# Mutations in a minibinder against archaeal DapH2

The target was the DapH2 protein from Archaea, or possibly one domain of it.

Target sequence: MDRSGVWEILRTGGTVGRDTPGHEDYDRALNECIVKRLRYNTLPLTPEERKAALSDLLGYPVSENTKVVPPFHCDLGFNIKLGKNVLINYDCILLDTAEISVGDNTLIGPGTKIVTANHPHDAEKRRDWSVSGNPIKIEEDVWMGAGVVVIPGVTIGARSIIGAGSVVTKDVSPDTVVAGNPARIIRYL

Starting binder sequence: SKEELIEALLEKMDESADANSDEKEEIRNNPDLSPEEKRKKIAEVKARQKEEQKKQQKKLEEVKKA

All structures and binding outcomes described here were predicted by computation, and none was measured.

Step 1. A variant with leucine 10 to valine and alanine 17 to lysine was built from the starting design, the initial template. It was predicted to be much the weaker binder. In the binder's first helix, Leu10 had packed against target Ile185 and Arg187, while Ala17 had grazed target Lys170 and Asp171. The variant could not be placed reliably on the target. Valine may have been too short, or the lysine repelled by Lys170, but the effects were not separated.

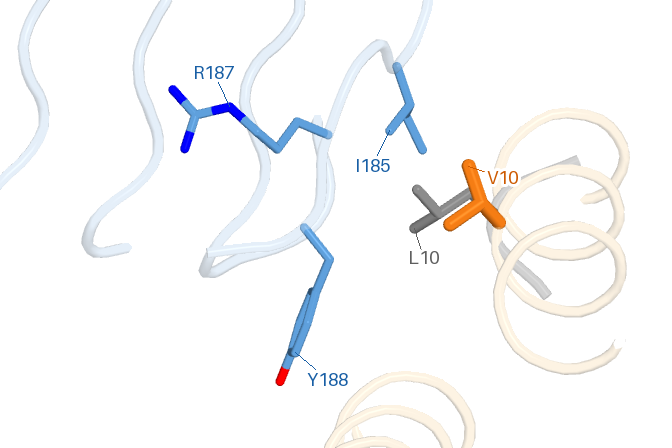
Leucine 10 to valine, overlaid on the template's pose, with the old side chain in gray, the new one in orange and target Ile185, Arg187 and Tyr188 in blue. These views use one predicted model apiece and draw its polar contacts as dashes; the text counts only contacts that most of the models share.

Step 2. With leucine 10 mutated to serine, the template was expected to bind far less strongly. No dependable complex emerged. A small polar serine cannot cover target Ile185 and the aliphatic stem of Arg187 as leucine did, which suggested that hydrophobic packing on this target strand helped anchor the binder.

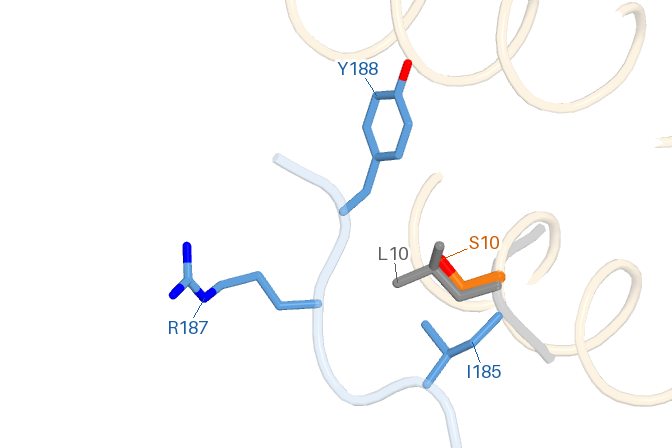
Leucine 10 to serine, overlaid on the template's pose, with target Ile185, Arg187 and Tyr188.

Step 3. The computation for leucine 60 to histidine gave much weaker binding. Leu60, in the binder's second helix, had rested against target Tyr188, and the variant had no well-defined position. The flatter, more polar histidine was probably a poor substitute for an aliphatic side chain against that ring.

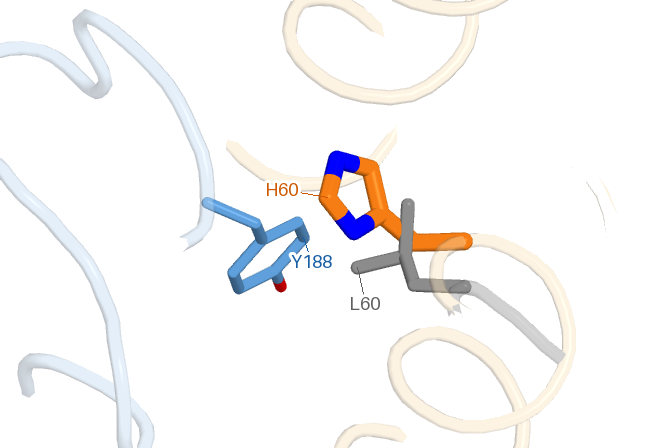
Leucine 60 to histidine, with target Tyr188.

Step 4. The variant combining lysine 50 to serine with glutamate 61 to glutamine was modelled as a weaker binder than the template. Binder Lys50 had formed a salt bridge with target Glu139, despite the like charge of target Lys137 nearby, and binder Glu61 had hydrogen-bonded to target Tyr188. The new contacts were uncertain. Serine cannot form the bridge and glutamine is a weaker acceptor than glutamate, so either mutation could have been responsible.

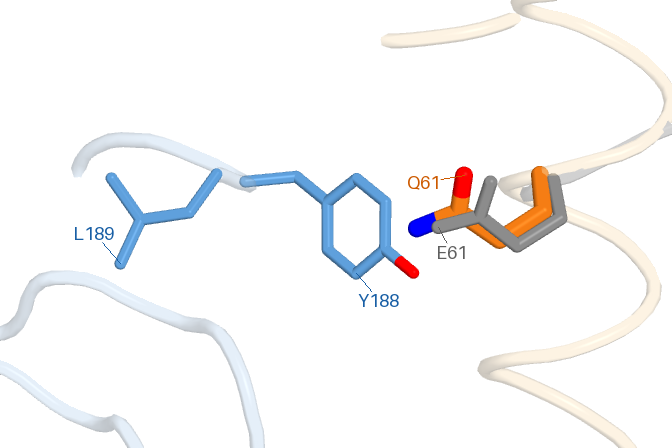
Glutamate 61 to glutamine, overlaid on the template's pose, with target Tyr188 and Leu189.

Step 5. After mutation of arginine 28 to proline, the binder was predicted to hold the target far less strongly. Arg28 had only brushed target Asn134 and Gly153, yet the variant found no convincing placement. Proline lacks a backbone amide hydrogen, so distortion of the first helix seemed a likelier cause than the loss of such light contacts.

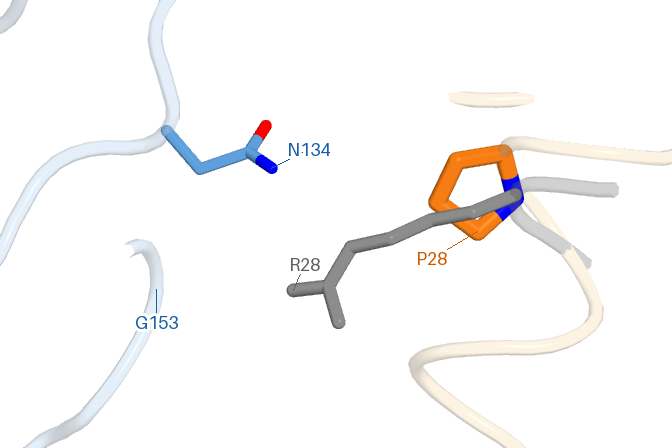
Arginine 28 to proline, overlaid on the template's pose, with target Asn134 and Gly153.

Step 6. For aspartate 14 to glutamate together with aspartate 18 to leucine, computed binding was much weaker. Binder Asp14 had packed against target Arg184 and Ile185 and hydrogen-bonded to the Ile185 backbone. Binder Asp18 had formed salt bridges with target Lys170 and Arg184. How the variant sat was unresolved. Leucine removed a charge suited to this basic patch, and the longer glutamate may have misaligned the backbone bond, but neither was tested alone.

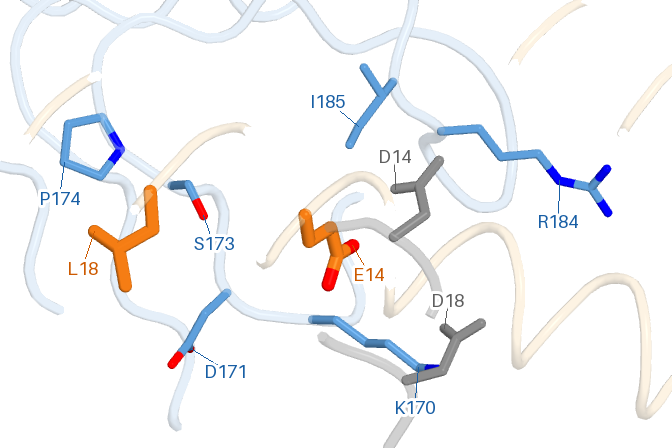
Aspartate 14 to glutamate and aspartate 18 to leucine, with target residues including Lys170, Arg184 and Ile185.

Step 7. A variant with leucine 10 to isoleucine and glutamate 61 to glutamine was built from the template, still the starting design. It was the weaker binder in the prediction. The old side chains had met target Ile185, Arg187 and Tyr188, and the new ones could not be located with confidence. Branching near the backbone may have made isoleucine fit less well, although the glutamine, shared with step 4, could also have explained the loss.

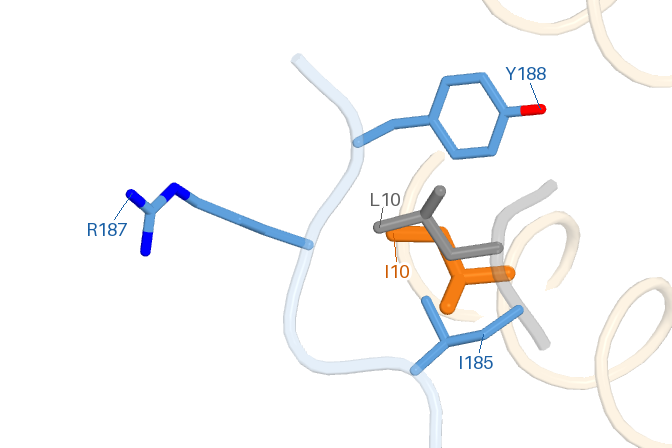
Leucine 10 to isoleucine, with target Ile185, Arg187 and Tyr188.

Step 8. Given glutamate 36 to leucine and arginine 39 to methionine, the binder was expected to bind more strongly. In its second helix, Arg39 had scarcely reached target Thr12, whereas Met39 packed against it. Position 36 had no persistent target contact before or after. A flexible nonpolar side chain plausibly suited the threonine's methyl group, though the gain belonged to the pair. This variant became the template.

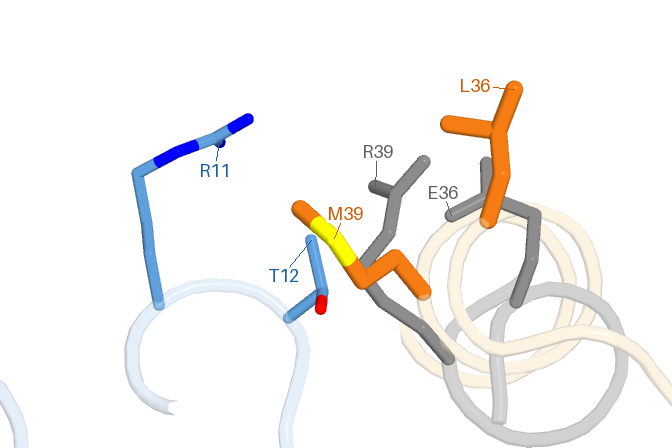
Arginine 39 to methionine and glutamate 36 to leucine, with target Arg11 and Thr12.

Step 9. The calculation for alanine 17 to methionine with glutamate 25 to glutamine returned much weaker binding. In the template, Ala17 had packed against target Lys170 and Glu25 had lightly touched target His121. The variant gave no trustworthy arrangement. Crowding at position 17 would fit both this result and step 1, but each included another mutation.

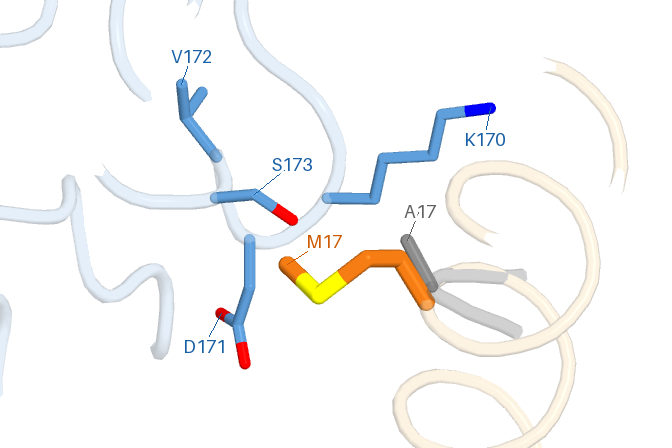
Alanine 17 to methionine, overlaid on the template's pose, with target Lys170, Asp171, Val172 and Ser173.

Step 10. The variant carrying glutamine 56 to methionine and lysine 64 to arginine was predicted to be a stronger binder than the template. Like the lysine, binder Arg64 lay against target Tyr188 and hydrogen-bonded to the Leu189 backbone, but it also bonded to the Tyr188 backbone. Binder Gln56 had skimmed target Ser173, while Met56 held no lasting contact. Elsewhere, binder Lys46 gained a hydrogen bond to the backbone of target Gly153, and binder Gln49 lost its bond to target Asp171. Arginine's extra hydrogen-bond donors may have helped, although that was not isolated. Both mutations were carried forward.

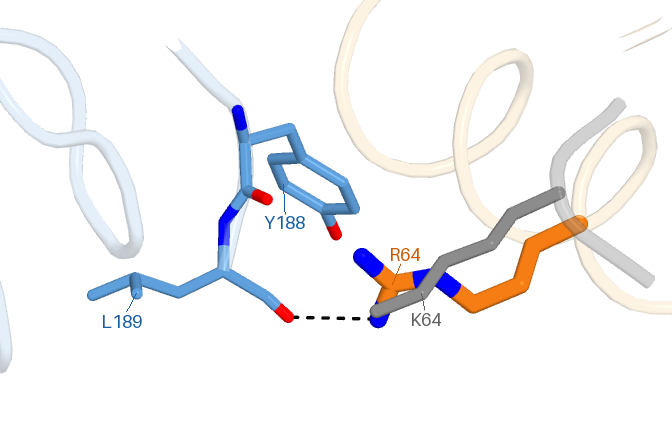
Lysine 64 to arginine, with target Tyr188 and Leu189.

Step 11. With glutamine 53 mutated to methionine, the template was expected to bind less strongly. Gln53 had packed against target Ser173, which Met53 hardly reached. Binder Glu61 also lost its hydrogen bond to target Tyr188, and new packing of binder Pro35 against target Thr12 apparently did not compensate. The mutation was dropped.

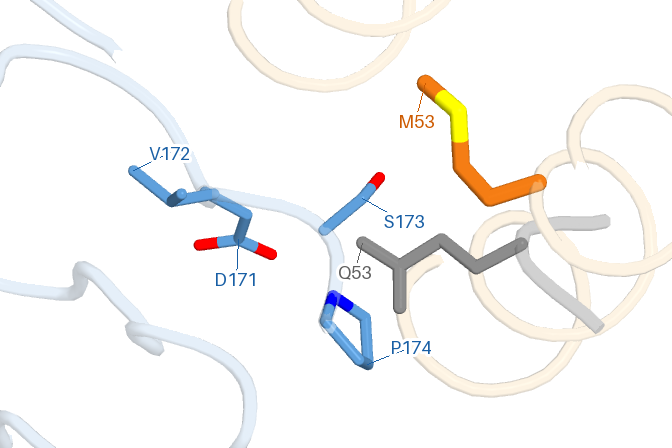
Glutamine 53 to methionine, with target Asp171, Val172, Ser173 and Pro174.

Step 12. Computed binding for lysine 50 to tyrosine was much weaker. Lys50 had paired with target Glu139, and the variant settled into no clear binding mode. A neutral ring cannot make that salt bridge. As in step 4, the missing charge may have mattered, and tyrosine's bulk may have added to the cost.

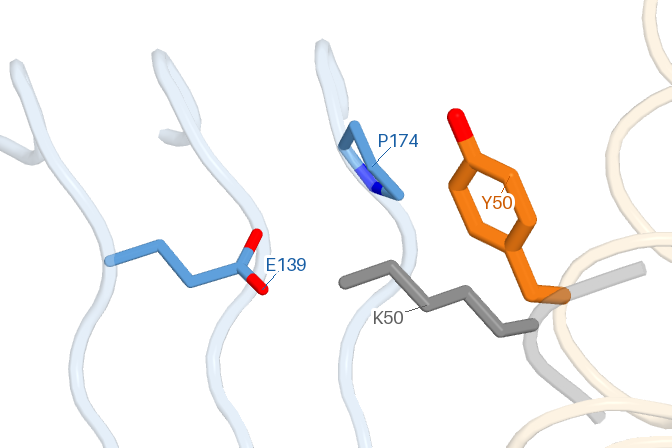
Lysine 50 to tyrosine, with target Glu139 and Pro174.

Step 13. A variant with serine 16 to threonine and glutamine 53 to tryptophan was built from the template. It was modelled as the stronger binder. Position 16 made no regular target contact in either form. Where Gln53 had packed only against target Ser173, Trp53 spread across Asp171, Val172 and Ser173. Binder Gln49 and Gln57 gained hydrogen bonds to target Asp171 and Ser173, respectively, while binder Met13 lost its packing against target Ile185 and binder Lys50 its bridge to target Glu139. The broad, rigid ring probably covered this loop better than glutamine or methionine, though a contribution from Thr16 was not excluded. Both mutations entered the template.

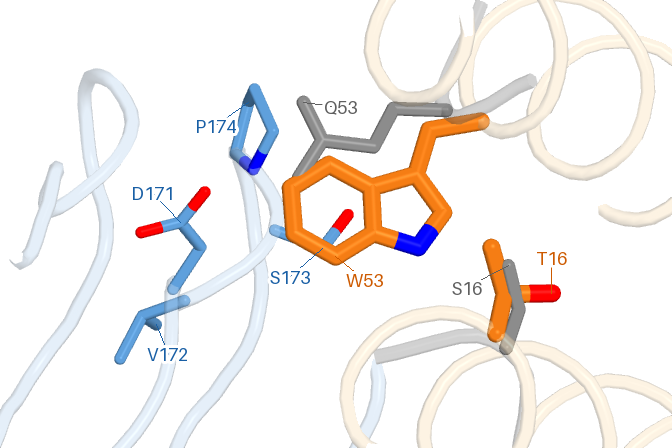
Glutamine 53 to tryptophan and serine 16 to threonine, with target Asp171, Val172, Ser173 and Pro174.

Step 14. After mutation of proline 35 to asparagine, the binder was predicted to bind more strongly. Both residues packed against target Thr12, so the contacts did not explain the gain. The asparagine was kept.

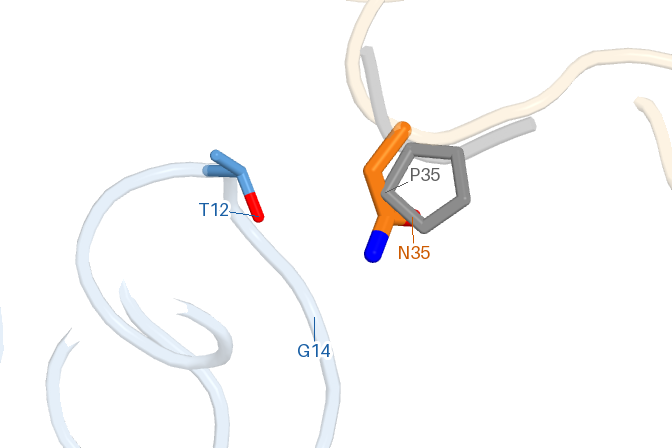
Proline 35 to asparagine, with target Thr12 and Gly14.

Step 15. The computation for lysine 24 to methionine gave tighter binding. Binder Lys24 had formed a salt bridge with target Asp171, which Met24 only grazed, but binder Lys46 now bridged to that aspartate. The lysines may have been competing for the same partner, with Lys46 better placed to hold it. The mutation was retained.

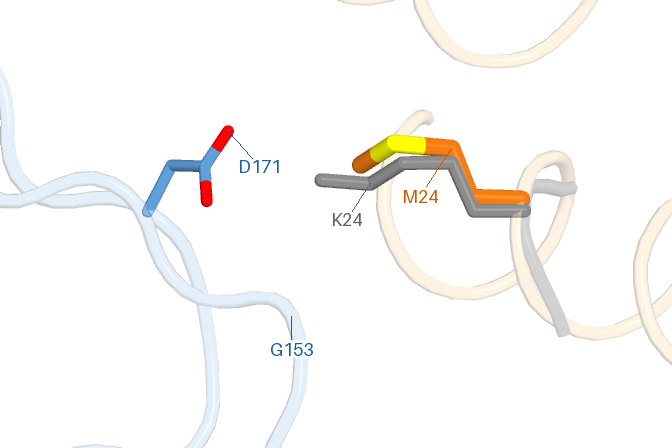
Lysine 24 to methionine, with target Gly153 and Asp171.

The best design overall came from step 15 and combined the mutations of steps 8, 10, 13, 14 and 15. It was predicted to bind far more strongly than the starting design, and its interface was modelled with confidence.

Final binder sequence: SKEELIEALLEKMDETADANSDEMEEIRNNPDLSNLEKMKKIAEVKARQKEEWKKMQKKLEEVRKA

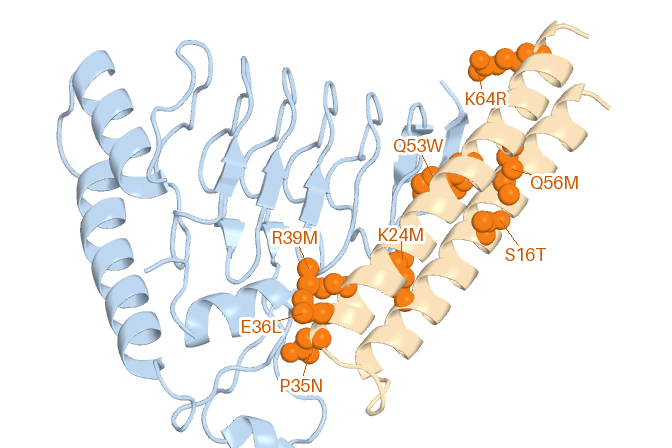
The final complex, with the target in pale blue, the binder in pale orange and the side chains that differ from the start as orange spheres.

Along the target strand from Arg184 to Tyr188, the predictions favored nonpolar packing edged by hydrogen bonds. In the final binder, Leu10 and Met13 covered target Ile185, while Leu60, Glu61 and Arg64 gathered around target Tyr188. Complementary charges completed this surface: binder Asp14 and Asp18 met target Lys170 and Arg184, binder Lys46 met target Asp171, and binder Lys50 again met target Glu139. The favored designs also placed a broad aromatic ring at position 53 over the target loop from Asp171 to Pro174, an uncharged methionine at 24, and Asn35, Leu36 and Met39 against target Thr12.

The predictions disfavored a small polar residue at binder position 10, proline at 28, tyrosine at 50, methionine at 53 and histidine at 60. Less certainly, because these mutations came only in pairs, they argued against valine or isoleucine at 10, larger side chains at 17, and giving up the aspartates at 14 and 18 or the glutamate at 61.